Engineer: The target is a type II toxin-antitoxin system RelE/ParE family toxin.

Target sequence: MGYTTRFTPAAQREMLKIPRPDAVRILHRLTDLQKAMDAGDTSAFDIKALQGHSSRLRLRVADYRVVYTVEDGRLIVWVLAVGNRRDIYRQIP

Starting nanobody, numbered sequentially along its chain: QLQLVESGGGLVQAGGSMRLSCAASRNDNYREMGWHRQAPGKQRELVARISSKSTDYADSVKGRFTISRDNTKNTVYLQMNSLKVEDTAVYYCAALVRRTARFYWGQGTQVTVSS

Backbone model:
Amino acid sequence: MGYTTRFTPAAQREMLKIPRPDAVRILHRLTDLQKAMDAGDTSAFDIKALQGHSSRLRLRVADYRVVYTVEDGRLIVWVLAVGNRRDIYRQIP
Amino acid sequence: QLQLVESGGGLVQAGGSMRLSCAASRNDNYREMGWHRQAPGKQRELVARISSKSTDYADSVKGRFTISRDNTKNTVYLQMNSLKVEDTAVYYCAALVRRTARFYWGQGTQVTVSS
């Protein structure tokens, strides 16, 4: 029993585009997040709820932002973005 | 403020049954609600969880425990059957609120299973 992580095809393609050490860091952090969710305490993670109609959450890992949702015991990763630039928010009215 | 209040714990003999209740203080958007337990000297572990579409159980309790939710009362239950001494623990209700990644916890209720 426990939370699992799934990447959408788009998010998986983004993981393949970044430097391998960064991808490994993100994967390790997501594994740790799964364990923290199993324990019911995610206070050690930089998570924020995103504005909008969906229940999307953003996990920050170094310079990256991981956008995910929690559905039926799964963390579904939708987007991976470099979050050190304000232009990632250009889609916000 | 969201508050979770557990009730129903106590002393029971092995082989017996017990039902725990967890009342939430507000009508809410929970992603998941669940039960965890912590036995003396052990780490807290997830026992059962319920979402809008599914339930899930720890292997150690499958077939013996049933989680359910009363949609009209903001209450989640844990029916525990065929209890064993190793089920002795403090049982905590937890809720994962939809709008945040935060868990809210109850204060816990003691379940003691005697031989």
């Amino acid at each position: 029993m426990g939370y699992t992580t799934r990447f959408t095809p788009a998010a998986q393609r983004e993981m393949l585009k970044i430097p391998r050490p960064d991808a490994v860091r993100i994967l390790h952090r997501l594994t740790d997040l799964q364990k923290a969710m199993d324990a019911g305490d995610t206070s050690a993670f930089d998570i924020k709820a995103l504005q909008g109609h969906s229940s999307r959450l953003r996990l920050r890992v170094a310079d990256y932002r991981v956008v995910y949702t929690v559905e039926d015991g799964r963390l579904i990763v939708w987007v991976l973005a470099v979050g050190n630039r304000r232009d990632i928010y250009r889609q916000i009215p | 403020q969201l508050q979770l209040v557990e009730s129903g714990g106590g002393l029971v003999q092995a082989g017996g049954s017990m039902r725990l209740s967890c009342a939430a203080s507000r009508n809410d958007n929970y992603r998941e609600m669940g039960w965890h337990r912590q036995a003396p000297g052990k780490q807290r572990e997830l026992v059962a969880r319920i979402s809008s579409k599914s339930t899930d159980y720890a292997d150690s309790v499958k077939g013996r425990f049933t989680i359910s939710r009363d949609n009209t009362k903001n209450t989640v239950y844990l029916q525990m059957n065929s209890l064993k001494v190793e089920d002795t623990a403090v049982y905590y209700c937890a809720a994962l609120v939809r709008r945040t990644a935060r868990f809210y916890w109850g204060q816990g209720t003691q379940v003691t299973v005697s031989s």

Analyst: All structures and binding outcomes here are computed predictions, not measurements.

Engineer: What happens with serine in place of the binder's Arg49 and arginine in place of Ala58, both in CDR2?

Analyst: The candidate comes out far behind in the prediction. Arg49 hydrogen-bonds to the target's Gly2 backbone and rests against its Tyr3, while Ala58 grazes its Met1. No reliable pose emerges, and the two mutations' effects cannot be separated.

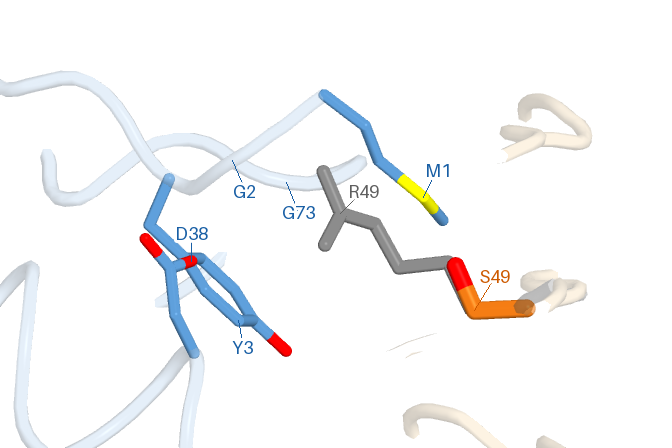
Serine (orange) in place of Arg49 (gray), overlaid on the earlier pose, with target Met1, Gly2 and Tyr3 in blue. Dashes in these pictures mark polar contacts in a single prediction; a bond that most other predictions lack is treated as absent in the text.

Engineer: And histidine in place of Ala58, with glutamine in place of Ala101 in CDR3?

Analyst: The modelled interaction gets much weaker. Ala101 lies against target Leu57, its backbone hydrogen-bonding to target Thr42. Glutamine may be too bulky there, but the new pose is uncertain and histidine could also contribute.

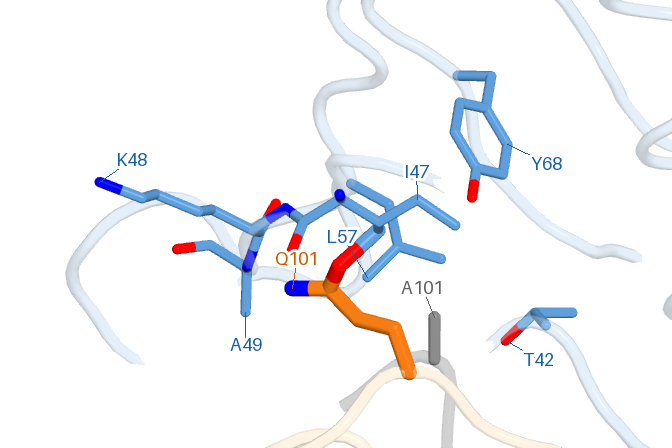
Glutamine in place of Ala101, with target Thr42, Ile47 and Leu57.

Engineer: What about lysine in place of Arg31, in CDR1?

Analyst: It falls behind in the prediction, without a dependable pose. Arg31 hydrogen-bonds to the backbones of target Ser55 and Val70. Lysine keeps the charge, so arginine's broader, branched tip probably matters.

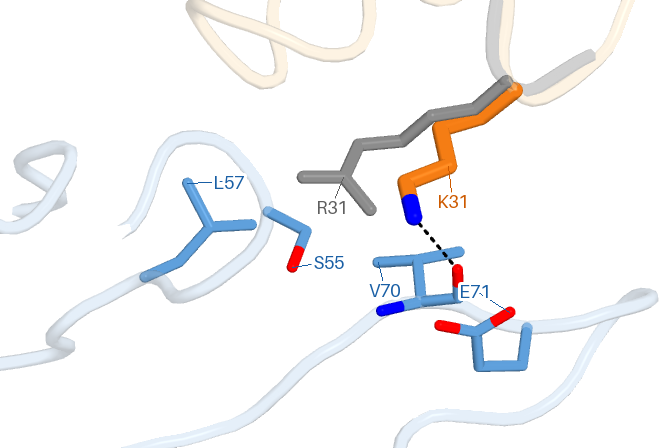
Lysine in place of Arg31, with target Ser55, Val70 and Glu71.

Engineer: Alanine in place of Arg31, together with tyrosine in place of Arg49?

Analyst: The prediction puts that far behind the starting design, still the incumbent. Both arginines bond to target backbone, and losing them plausibly removes those anchors, though the candidate cannot be placed reliably.

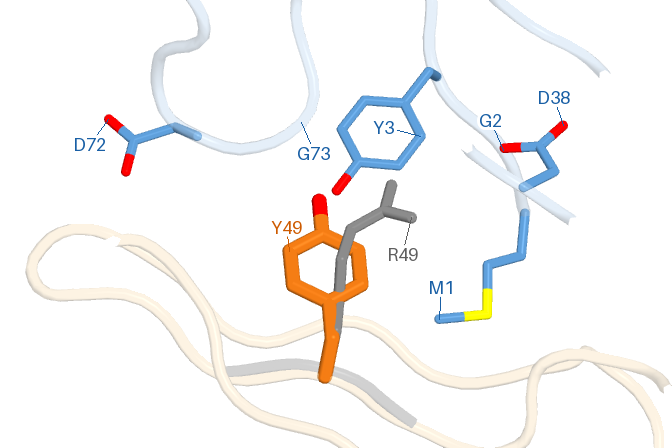
Tyrosine in place of Arg49, overlaid on the earlier pose, with target Gly2, Tyr3 and Asp72.

Engineer: How does tryptophan in place of Phe103, in CDR3, fare?

Analyst: The modelled interaction gets stronger, making this the incumbent. Phenylalanine covers target Met37 and Gly40; the larger ring also reaches Asp41 and Thr42. Binder Glu32 now meets target Val70, and binder Leu96 meets Met37. The wider packing apparently outweighs hydrogen bonds lost from binder Glu32, Ser51 and Ala101.

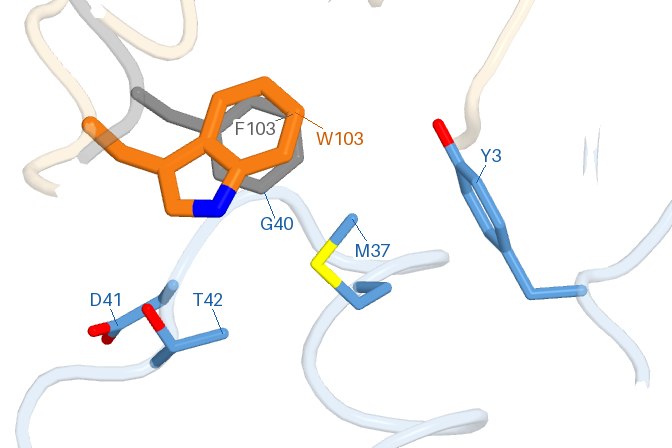
Tryptophan in place of Phe103, with target Met37, Gly40, Asp41 and Thr42.

Engineer: What of histidine in place of Lys53, in CDR2, plus glycine in place of Ala101?

Analyst: The pair comes out ahead in the prediction and is carried forward. Lys53 simply rests against target Asp72; histidine adds side-chain and backbone hydrogen bonds to it, and binder Ser51 and Ser52 join in. Glycine, like alanine in the previous incumbent, only skims the target, and binder Arg31 loses its bond to target Ser55. The polar network around Asp72 may explain the gain, but neither mutation is isolated.

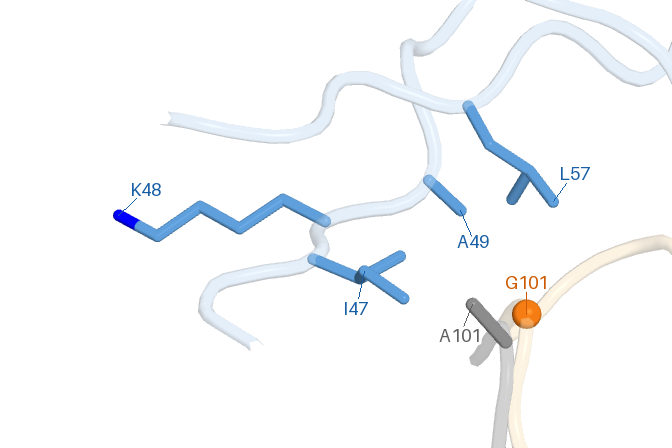
Glycine in place of Ala101, with target Ile47, Ala49 and Leu57.

Engineer: And leucine in place of Trp103?

Analyst: The modelled interaction becomes far weaker, with no trustworthy pose. Leucine is hydrophobic too, but presumably cannot span target Met37, Gly40 and Thr42 as the flat ring does.

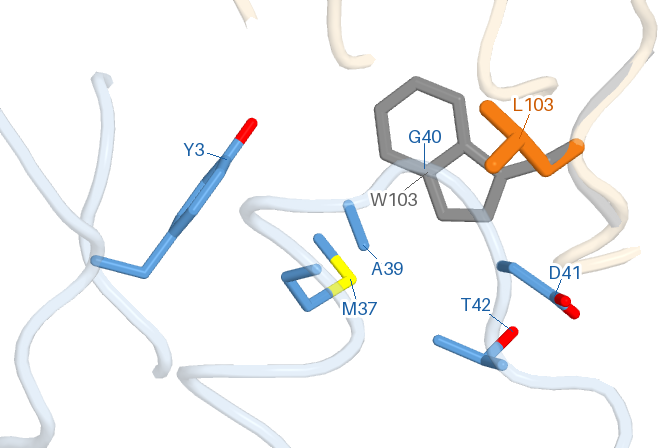
Leucine in place of Trp103, overlaid on the earlier pose, with target Met37, Gly40 and Thr42.

Engineer: What does leucine in place of Arg49 do?

Analyst: It lands far behind in the prediction, its placement unresolved. The incumbent's Arg49 lies against target Tyr3. Arginine's flat, charged end can interact favorably with an aromatic ring, which may be what leucine lacks.

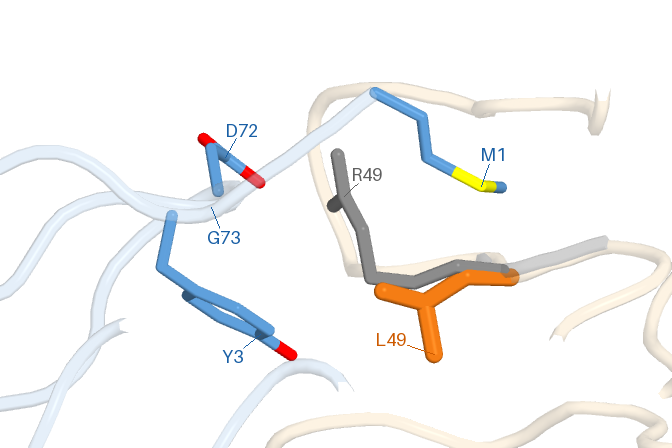
Leucine in place of Arg49, overlaid on the earlier pose, with target Met1 and Tyr3.

Engineer: Tyrosine in place of Gly101?

Analyst: That greatly weakens the modelled interaction, and no convincing pose remains. Glycine just brushes target Ala49 and Leu57. Considering the glutamine candidate too, I infer little room for a large side chain.

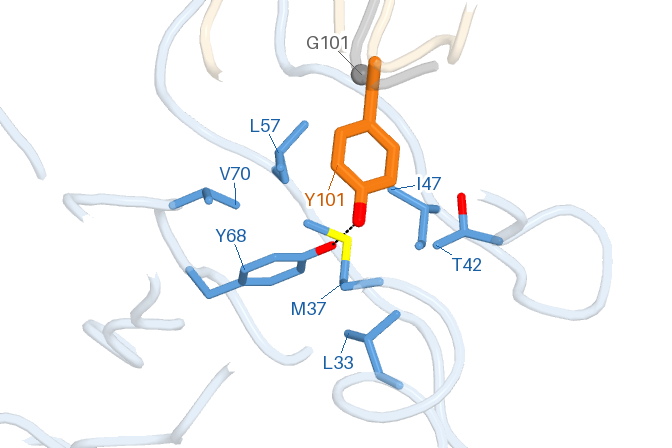
Tyrosine in place of Gly101, with target Ile47, Leu57 and Tyr68.

Engineer: How about tyrosine in place of Arg31, with valine in place of the binder's Tyr57 in CDR2?

Analyst: This candidate moves ahead in the prediction and becomes the incumbent. Position 31 gives up a salt bridge to target Glu71 and a hydrogen bond to the Val70 backbone. Tyrosine instead bonds to the target's Ser55 backbone and lies across Ser55, Leu57 and Val70, a largely nonpolar patch that should suit a ring. Binder position 57 hardly meets target Met1 either way, so Tyr31 is the likelier contributor, though that is unproven.

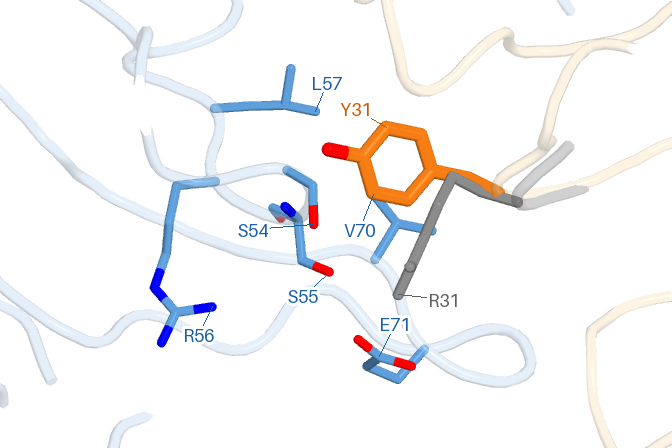
Tyrosine in place of Arg31, with target Ser55, Leu57, Val70 and Glu71.

Engineer: Tyrosine in place of Glu32, in CDR1, and glutamine in place of Trp103?

Analyst: Together they come out far behind in the prediction, and the pose shifts. Glu32 hydrogen-bonds to target Tyr3 and the Gly73 backbone; tyrosine sits over at target Met37 and Gly40 instead. Glutamine bonds to the target's Gly40 and Thr42 backbones but leaves Met37, and binder Tyr31 loses target Ser55. The new bonds seemingly cannot replace the original fit.

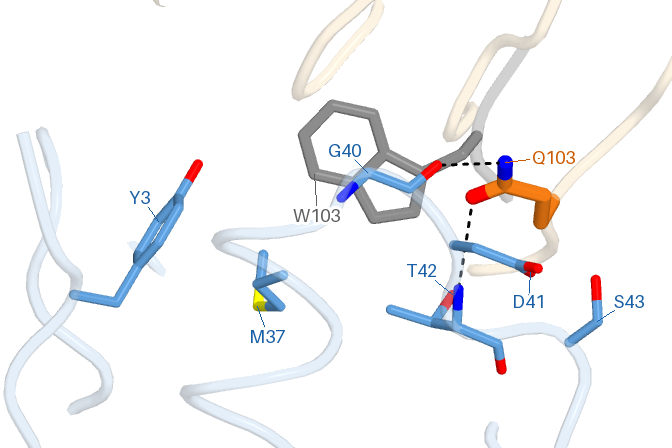
Glutamine in place of Trp103, with target Met37, Gly40, Asp41 and Thr42.

Engineer: What follows from isoleucine in place of Tyr31 and arginine in place of His53?

Analyst: The prediction is about level, so the incumbent stays. Isoleucine loses the hydrogen bond but still covers target Ser55, Leu57 and Val70. Arginine trades histidine's contacts with target Asp72 for a salt bridge. Both may be adequate substitutes, or their effects may cancel.

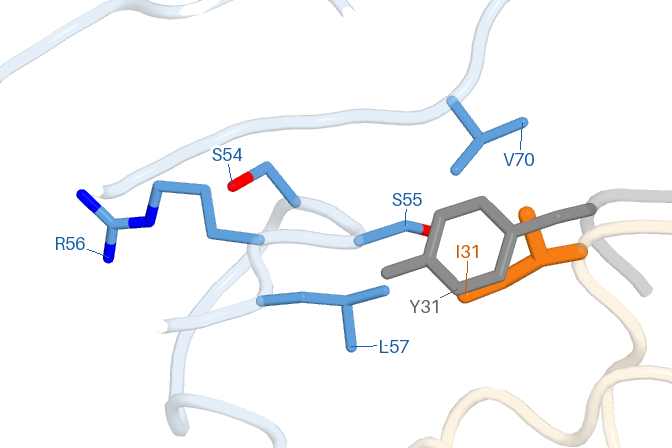
Isoleucine in place of Tyr31, with target Ser55, Leu57 and Val70.

Engineer: And alanine in place of Gly101, with aspartate in place of Trp103?

Analyst: The modelled interaction gets much weaker, leaving no credible pose. Earlier incumbents carry alanine at 101, so suspicion falls on aspartate, a small charged group replacing the ring over target Met37, near the negative Asp41.

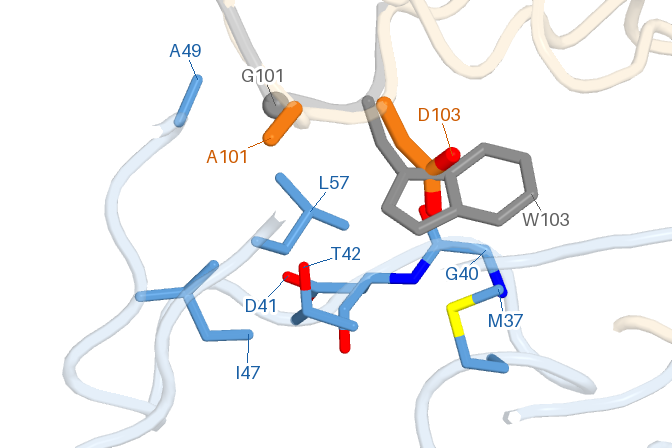
Aspartate in place of Trp103 and alanine in place of Gly101, overlaid on the earlier pose, with target Met37, Asp41 and Leu57.

Engineer: Asparagine in place of Tyr31, alongside tyrosine in place of Arg49?

Analyst: That candidate trails far behind in the prediction. Asparagine finds no lasting contact. Tyr49 bonds to the target's Asp72 backbone and touches Gly73 but leaves Tyr3, while binder Glu32 ends up near the like-charged Asp72. Lost packing and repulsion could both contribute.

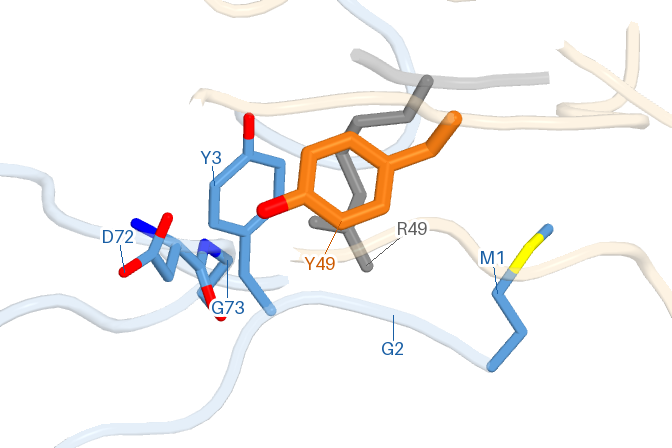
Tyrosine in place of Arg49, with target Tyr3, Asp72 and Gly73.

Engineer: What about leucine in place of Ala58 and histidine in place of Arg98, in CDR3?

Analyst: The modelled interaction gets weaker. Leucine makes fuller contact with target Met1, but the shorter histidine loses arginine's hydrogen bond to target Ser55 and only grazes the target's Ala49 and Ser54. That loss may outweigh the added packing.

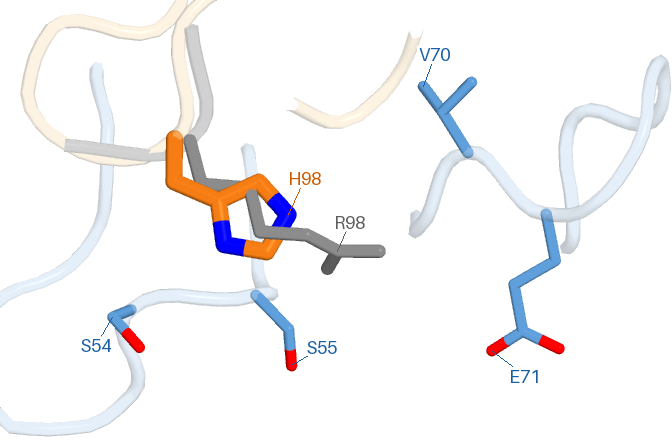
Histidine in place of Arg98, with target Ser54 and Ser55.

Engineer: Serine in place of Arg49, with threonine in place of Ser52 in CDR2?

Analyst: It comes out far behind in the prediction, with no settled pose. Ser52 bonds to target Asp72 through its backbone, which threonine could retain, so removing arginine from target Tyr3 seems the likelier cause.

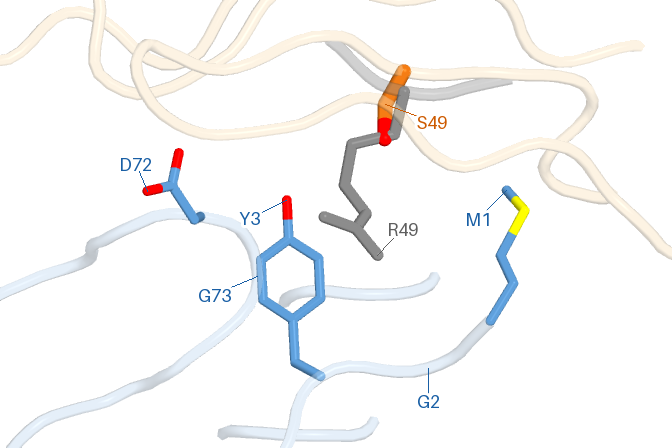
Serine in place of Arg49, overlaid on the earlier pose, with target Tyr3 and Asp72.

Engineer: Which design ranks best overall?

Analyst: The incumbent carrying Tyr31, His53, Val57, Gly101 and Trp103. It is far ahead of the start in the prediction, with a confidently modelled interface.

Its sequence: QLQLVESGGGLVQAGGSMRLSCAASRNDNYYEMGWHRQAPGKQRELVARISSHSTDVADSVKGRFTISRDNTKNTVYLQMNSLKVEDTAVYYCAALVRRTGRWYWGQGTQVTVSS

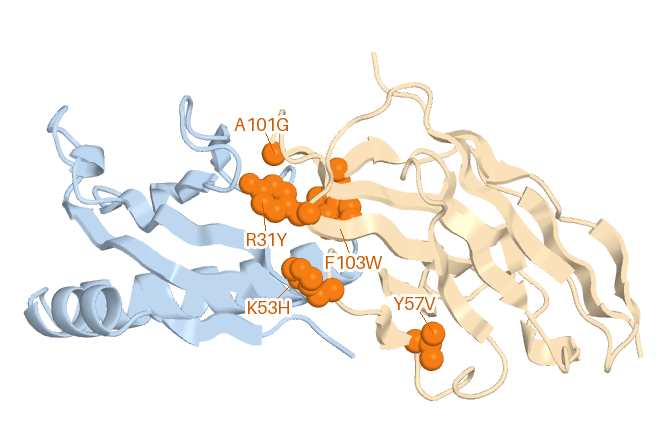
The final complex, target pale blue and binder pale orange, with side chains that differ from the start as orange spheres.

Engineer: What does this target want from a binder?

Analyst: The predictions favor a broad aromatic at binder position 103, best of all tryptophan, over target Met37 and Gly40 through Thr42. They favor Arg49 and Glu32 against target Tyr3; every candidate replacing Arg49 falls far behind.

Paired mutations suggest, less firmly, tyrosine or isoleucine at 31 for the target's Leu57 and Val70, histidine or arginine at 53 for its Asp72, and arginine at 98 for its Ser55. Position 101 fares best small, as glycine or alanine. The predictions argue against bulk there, lysine or small side chains at 31, and leucine or small polar groups at 103.